# A nanobody against excinuclease ABC subunit B

The starting design was a 123-residue nanobody modelled against excinuclease ABC subunit B from Flavobacteriia, possibly a single domain of that protein.

Starting nanobody: EVQVVESGGGLVQPGGSLRLSCAASGFSSDDIIISIAWYRQAPGNQHERVAIIFRNGKTNYPDSVKGRFTISRDNAKNTGYLQMNSLKSEDTAVYYCARKVIEYDTERLYDYWGQGTQVTVSS

Target: MNSHQEKISLLSEMIAFAIIDCELHDREYDFLLSISEELEIEKKIFLDLFNKRNELVIIKDEFSRIIHFYRLALLMHCDGILHKKEKTAIHEMGITMGLNPFAMKRILKLMEESPKKIIAPEKLICAFQEQLN

This is the structural model for those sequences.
Amino acid sequence: MNSHQEKISLLSEMIAFAIIDCELHDREYDFLLSISEELEIEKKIFLDLFNKRNELVIIKDEFSRIIHFYRLALLMHCDGILHKKEKTAIHEMGITMGLNPFAMKRILKLMEESPKKIIAPEKLICAFQEQLN
Amino acid sequence: EVQVVESGGGLVQPGGSLRLSCAASGFSSDDIIISIAWYRQAPGNQHERVAIIFRNGKTNYPDSVKGRFTISRDNAKNTGYLQMNSLKSEDTAVYYCARKVIEYDTERLYDYWGQGTQVTVSS
Repeated sequence: MNSHQEKISLLSEMIAFAIIDCELHDREYDFLLSISEELEIEKKIFLDLFNKRNELVIIKDEFSRIIHFYRLALLMHCDGILHKKEKTAIHEMGITMGLNPFAMKRILKLMEESPKKIIAPEKLICAFQEQLN
Repeated sequence: EVQVVESGGGLVQPGGSLRLSCAASGFSSDDIIISIAWYRQAPGNQHERVAIIFRNGKTNYPDSVKGRFTISRDNAKNTGYLQMNSLKSEDTAVYYCARKVIEYDTERLYDYWGQGTQVTVSS
């Protein structure tokens, strides 16, 4: 699975994404905090990520990259308002991670069509792999 | 107790300059100041953010003040600054300093506001 340093890098990228428009909304912060707890990142490390630029770490596992993309998409929808800068940034981040652009567009469309903007993890994997039964 | 206090407002002629200060006290040294922002509100208008500086140094300004206003901070003094140059009559407003802070002990995110300082630009 992911190393501790990989988890820190993921969270650091999520924080950078959340503040891309020079704002940090309460719902975004609460989501980031919940992810830090899920990833078991120490309080001091989590808070320090708001002070520091962390070195990017290559995430080798495709499943982890898919989940990361989904977390960024959830973060983008936290305040109910889609910003153009976030839409552009999330696409670029997914391409940089080596994710299939057609699958990314499919997932974002499914989220926009969902009343709560939530997609089951199994559907995420299926959208990227297409071969799972 | 956390306090945020603005100063440096006053009366100035068009084309003049003012420097506003935003002093803060009562924060723990462990607290994380996420951003310092300046807002203004003129009578009959909605409030408007005129500058923000994030902890990483990134700044943002609306077009109405870009190139004329500069936000900065001195972390050692827990003080933020707004340098306002080439002031216009439309800049007349009460200016408020706001700080977004993560309290270390509780991990809660708070907004703290000052009481405001009047800036008047008139001939």

All structures and outcomes were computed, not measured. Numbering runs sequentially along each chain, without an antibody scheme.

The nanobody's CDR3 loop lay across target helices, with Ile102, Tyr104 and Leu109 covering a patch around target Tyr29, Leu47 and Phe50. CDR1 met target Phe50 and Asn51, CDR2 rested mainly on the target loop around Cys22, and framework Arg49 formed a salt bridge with target Glu23. Each variant was made from, and compared with, the best design so far, called the parent sequence.

## CDR3 and the helical face

The first variant, Tyr104→Trp/Leu109→Val, altered a tyrosine lying against target Lys43 and Leu47 and a leucine against target Leu24 and Tyr29. It ranked far worse. No reliable binding geometry emerged, and neither substitution could be blamed separately.

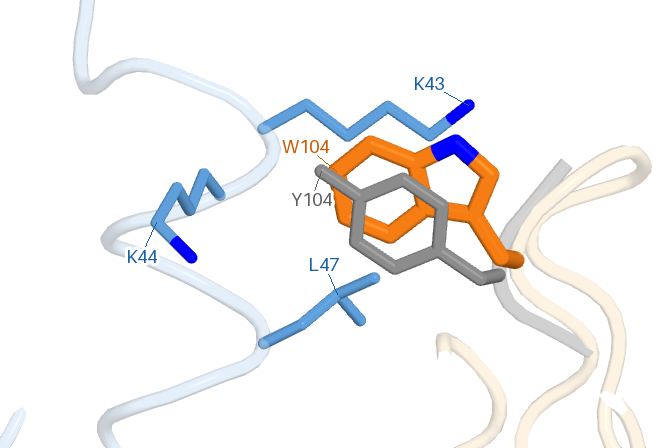
Tyr104→Trp beside target Lys43, Lys44 and Leu47, with the old side chain gray, the new one orange and target residues blue. Only one of the repeated predictions is pictured each time, with dashes for its possible hydrogen bonds; the text counts only contacts that most of the models share.

Ile102→Leu rearranged a side chain nestled among target Tyr29, Leu47 and Phe50. The calculation disfavored it and could not place the nanobody with confidence. Because these residues are isomers, the patch probably discriminated by shape as well as hydrophobicity.

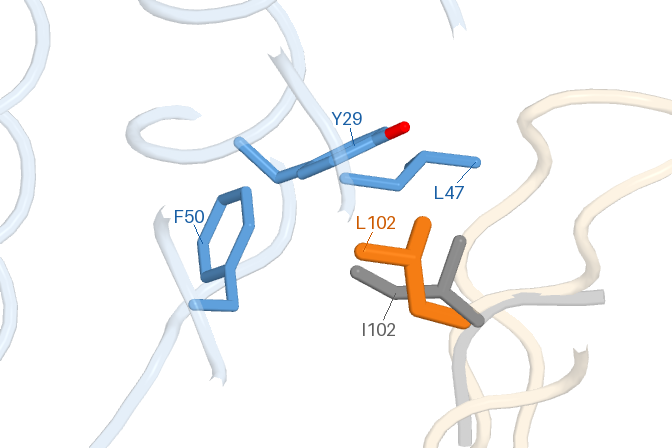
Ile102→Leu among target Tyr29, Leu47 and Phe50.

Ile102→Phe/Asp105→Gln put a ring into the same patch and replaced an aspartate that grazed target Lys43. The pair ranked far worse, leaving the complex uncertain. Crowding at position 102 was plausible, although the glutamine may have contributed.

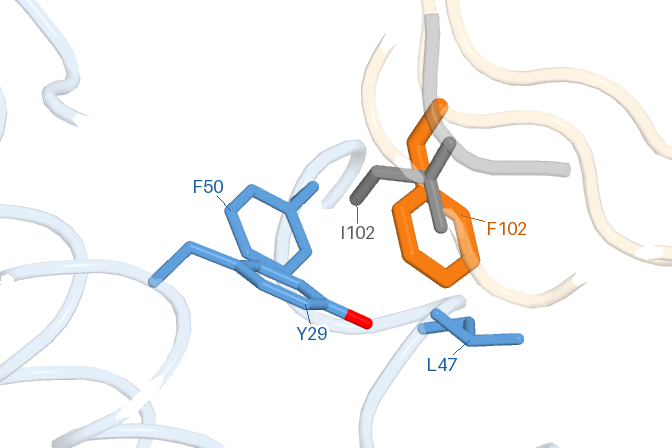
Ile102→Phe among target Tyr29, Leu47 and Phe50.

Tyr104→Arg/Leu109→Val exchanged the ring on target Lys43 and Leu47 for a cation and shortened the leucine on target Leu24 and Tyr29. This variant was strongly disfavored and gave no dependable model. Repulsion from nearby target lysines or poorer packing by valine could have been responsible.

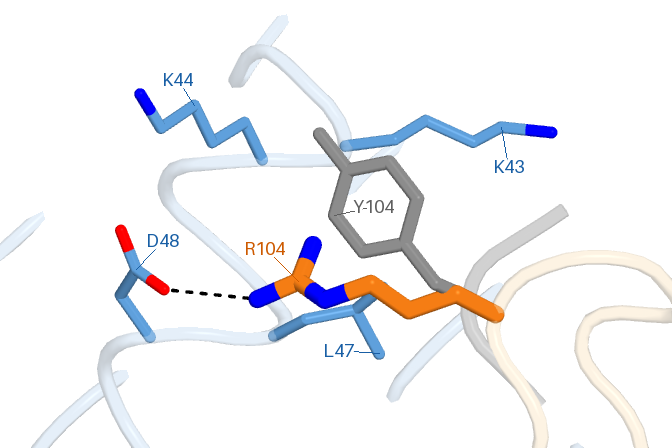
Tyr104→Arg near target Lys43, Lys44, Leu47 and Asp48.

## The Cys22 loop and the helical rim

Ser35→Asn enlarged a CDR1 residue that had no consistent contact with the target. It ranked better and became the parent sequence. The asparagine brushed target Cys22, Glu23 and Leu24, while binder Lys100 gained contact with Leu24 and binder Phe54 lost contact with Glu23. The longer polar side chain may have filled a gap beside the loop.

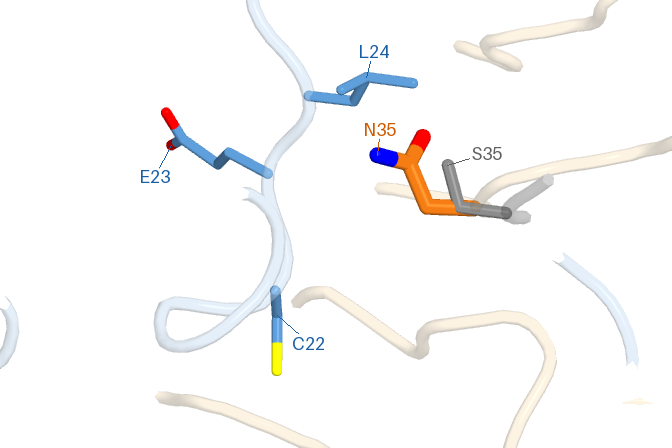
Ser35→Asn beside target Cys22, Glu23 and Leu24.

In Arg55→His/Tyr104→Trp, the original arginine hydrogen-bonded to target Asn51, and the tyrosine rested on target Lys43 and Leu47. The variant ranked worse. Histidine touched Asn51 without that hydrogen bond, while tryptophan kept the tyrosine's contacts and added target Lys44. The lost bond, the bulkier ring or both may have outweighed the extra packing.

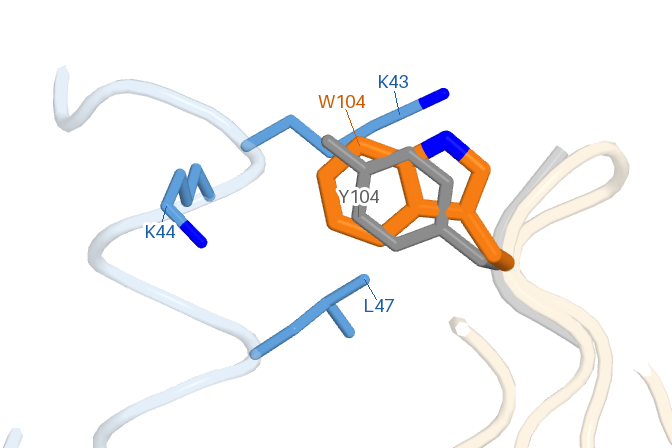
Tyr104→Trp against target Lys43, Lys44 and Leu47.

Glu107→Gly removed a CDR3 side chain that leaned on target Leu33 and Lys43. The calculation disfavored the change. The backbone hydrogen bond from this position to target Tyr29 survived, but the packing vanished, suggesting that the side chain mattered. Glycine may also have loosened the loop.

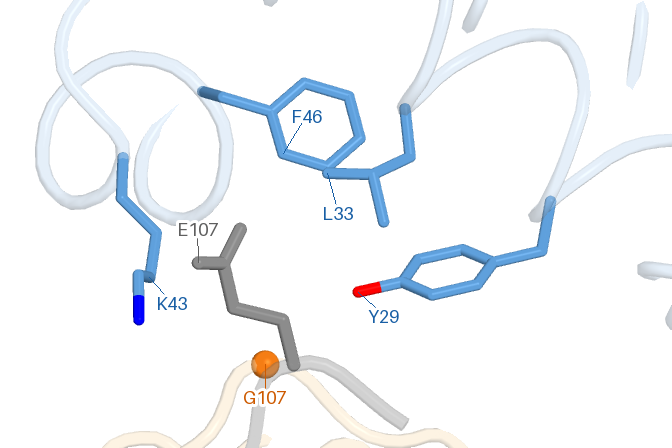
Glu107→Gly near target Tyr29, Leu33, Lys43 and Phe46.

Asn60→Lys lengthened a CDR2 residue touching target Cys22, and it ranked worse. Lysine hydrogen-bonded to the backbone of target Asp21, but binder Lys58 lost its bond to the backbone of target Ile20. Another positive charge near Lys58 and target Lys85 may have been unwelcome.

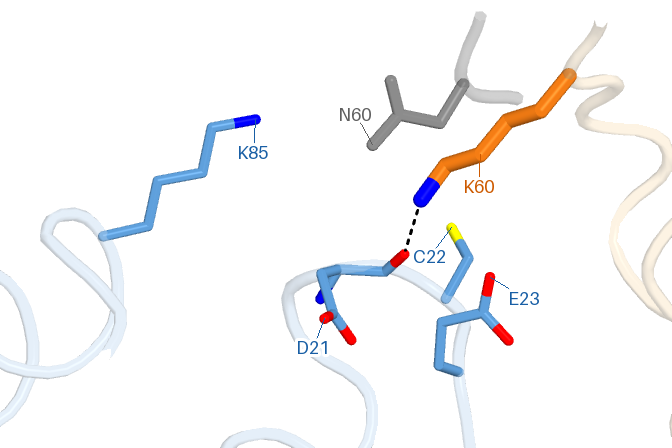
Asn60→Lys near target Asp21, Cys22, Glu23 and Lys85.

Tyr104→Trp was next made alone, replacing the ring on target Lys43 and Leu47. It ranked far worse, with no trustworthy placement of the nanobody. Tryptophan was therefore sufficient for a large penalty, perhaps through its bulk. The contacts did not explain why it had done less harm alongside His55.

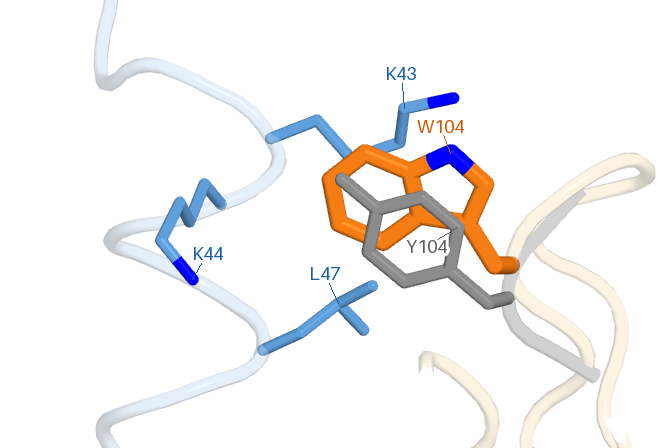
Tyr104→Trp with target Lys43, Lys44 and Leu47.

Lys58→Arg/Asp111→Ser changed a lysine that touched target Cys22 and bonded to the Ile20 backbone, along with a CDR3 aspartate close to target Asp26. The pair was disfavored. Arginine kept the bond and remained near target Lys85 but packed against Ile20 instead of Cys22, while serine made no lasting contact. Relieving one like-charge pairing was apparently insufficient.

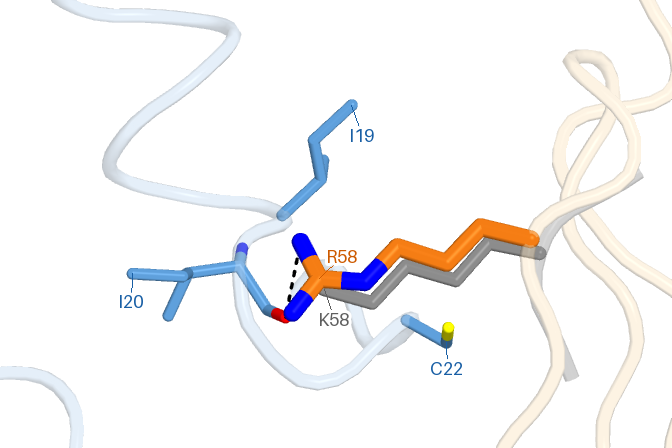
Lys58→Arg beside target Ile19, Ile20 and Cys22.

## CDR2, CDR1 and position 107 of CDR3

Ile52→Val/Glu107→Gln trimmed a residue on target Cys22 and neutralized the one on target Leu33 and Lys43. The ranking was essentially unchanged, and the parent sequence was kept. Valine only skimmed Cys22, whereas glutamine preserved the glutamate's contacts, suggesting that position 107 did not need a charge.

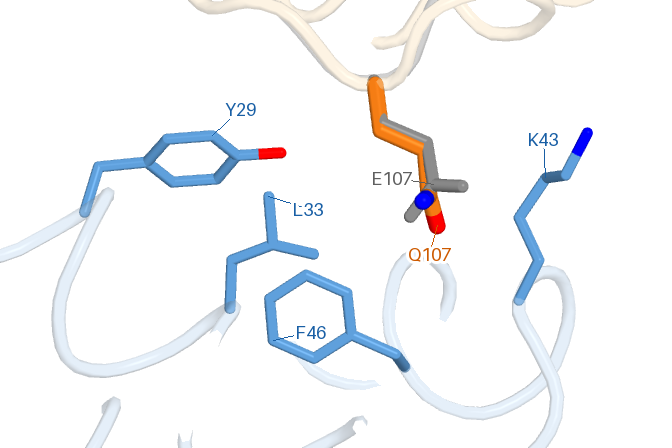
Glu107→Gln near target Tyr29, Leu33, Lys43 and Phe46.

Phe54→Met/Glu107→Ile replaced the ring on target Ile19 and Cys22 and the glutamate on target Leu33 and Lys43. The calculation favored this variant, and both substitutions were carried forward. Methionine retained the ring's partners. Isoleucine kept the backbone bond to target Tyr29 and lay against target Lys43 and Phe46. Nonpolar contact with Phe46 was a plausible benefit, although this comparison could not separate the substitutions.

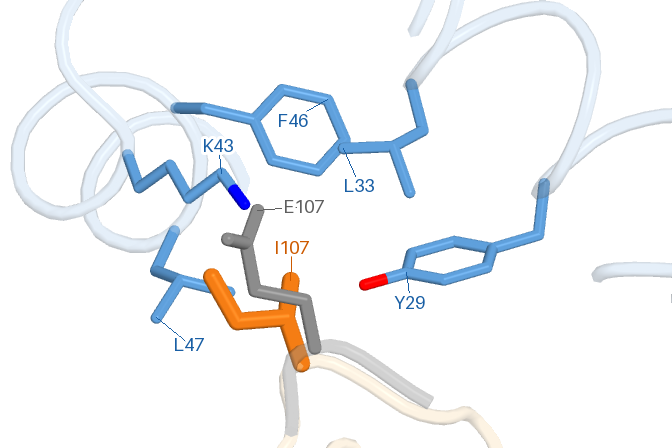
Glu107→Ile among target Tyr29, Leu33, Lys43, Phe46 and Leu47.

Asn35→Ser/Met54→Phe restored two starting residues. In the parent sequence, Asn35 now hydrogen-bonded to the backbone of target Cys22, and Met54 touched target Ile19 and Cys22. The variant ranked about the same and was not adopted. Serine lost the bond, and phenylalanine met target Cys22 and Glu23. Since this sequence differed from the start only by Ile107, that residue appeared able to sustain the gain so far by itself.

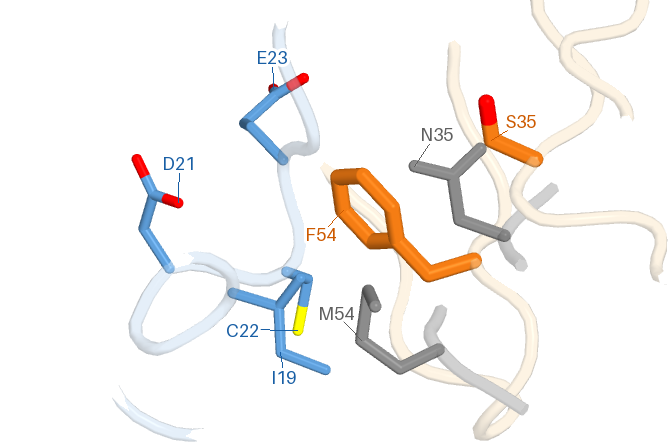
Asn35→Ser/Met54→Phe beside target Ile19, Asp21, Cys22 and Glu23.

Asn60→Lys was tried in the newer parent sequence, where asparagine still touched target Cys22. It again ranked worse. Lysine bonded to the backbone of target Asp21 and contacted both Asp21 and Cys22. Binder Lys58 lost no bond this time, so charge or bulk fitted the two results better than displacement of that bond.

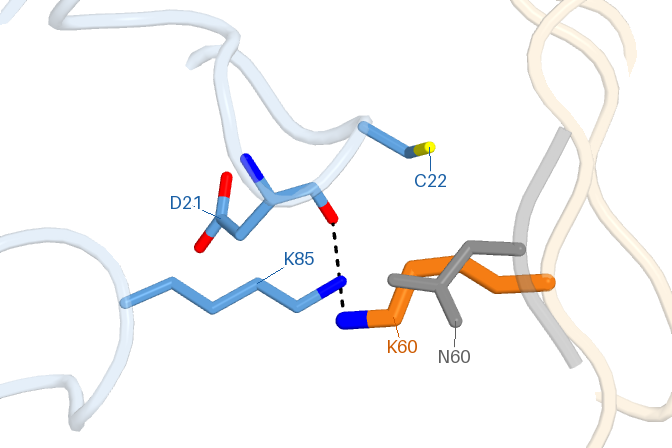
Asn60→Lys near target Asp21, Cys22 and Lys85.

Asn35→Ser/Ile107→Val removed the amide bonded to target Cys22 and shortened the side chain on target Lys43 and Phe46. The calculation showed no clear preference, so the parent sequence stood. Valine kept those contacts and added target Leu33. Serine made no steady contact, but binder Arg49 gained a bond to the Cys22 backbone, possibly compensating.

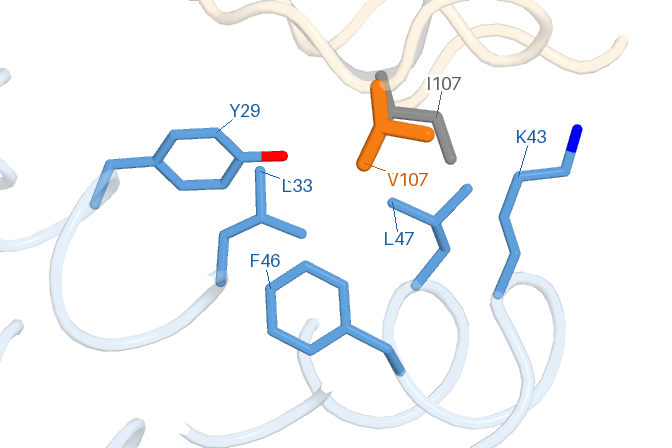
Ile107→Val among target Tyr29, Leu33, Lys43, Phe46 and Leu47.

## Around target Phe50 and Asn51

Ile32→Leu altered a CDR1 residue then resting on target Leu47. It ranked about level with the parent sequence and was not retained. Leucine made the same contact, so this site seemed less sensitive to branching than position 102.

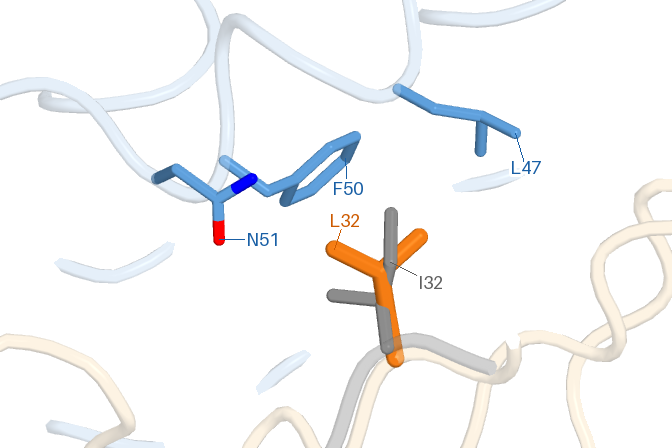
Ile32→Leu near target Leu47, Phe50 and Asn51.

Met54→Val/Arg55→Asn shortened adjacent CDR2 residues, one lying on target Ile19 and Cys22 and the other hydrogen-bonded to target Asn51. The variant ranked better and became the parent sequence. Valine kept both contacts, while asparagine bonded to Asn51 and also to the backbone of target Phe50. Compact side chains may have fitted more closely, although neither substitution was tested alone.

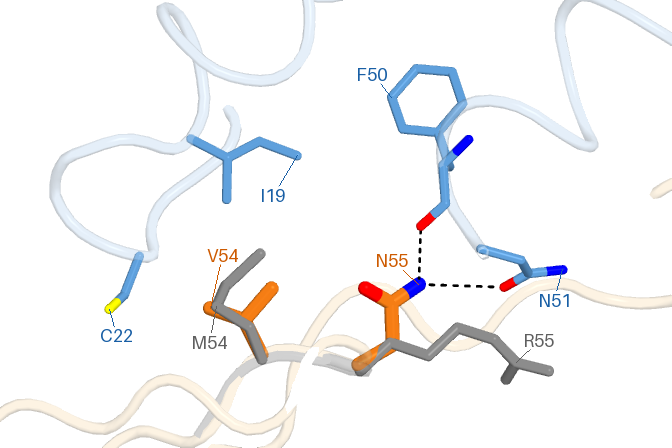
Met54→Val/Arg55→Asn beside target Ile19, Cys22, Phe50 and Asn51.

## The whole interface

This last variant was the best overall. Carrying Ser35→Asn/Phe54→Val/Arg55→Asn/Glu107→Ile, it ranked far better than the starting design, and its interface was predicted with moderate confidence.

Final nanobody: EVQVVESGGGLVQPGGSLRLSCAASGFSSDDIIINIAWYRQAPGNQHERVAIIVNNGKTNYPDSVKGRFTISRDNAKNTGYLQMNSLKSEDTAVYYCARKVIEYDTIRLYDYWGQGTQVTVSS

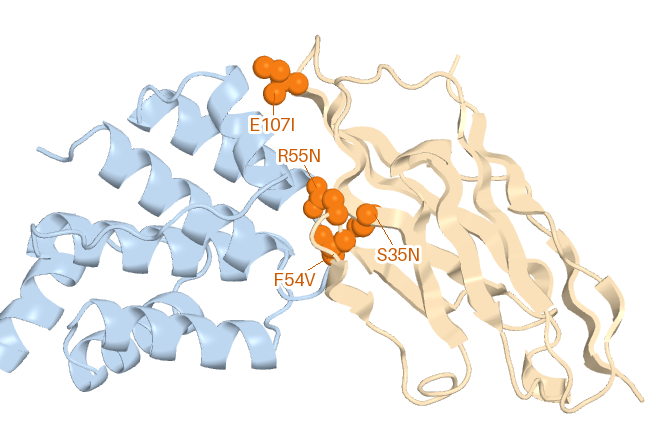
The final complex, with the target pale blue, the nanobody pale orange and side chains that differ from the start as orange spheres.

On the target's helical face, the predictions favored a closely fitted, hydrophobic CDR3: Ile102 on target Tyr29 and Phe50, Tyr104 on target Leu47, and Leu109 on target Leu24 and Tyr29. Position 107 suited a branched aliphatic residue, isoleucine or probably valine, reaching target Phe46 while its backbone bonded to Tyr29.

Elsewhere, they favored a nonpolar residue at position 54 against target Ile19 and Cys22, surrounded by hydrogen bonds to the target backbone from Asn55, Lys58 and the apparently more dispensable Asn35. Framework Tyr39 and Arg49 supplied polar partners for target Glu23.

The predictions argued against leucine at 102, tryptophan at 104, glycine at 107 and lysine at 60. Phe102, Arg104, Val109, Gln105, His55, Arg58 and Ser111 appeared only in disfavored pairs, so their individual effects remained uncertain.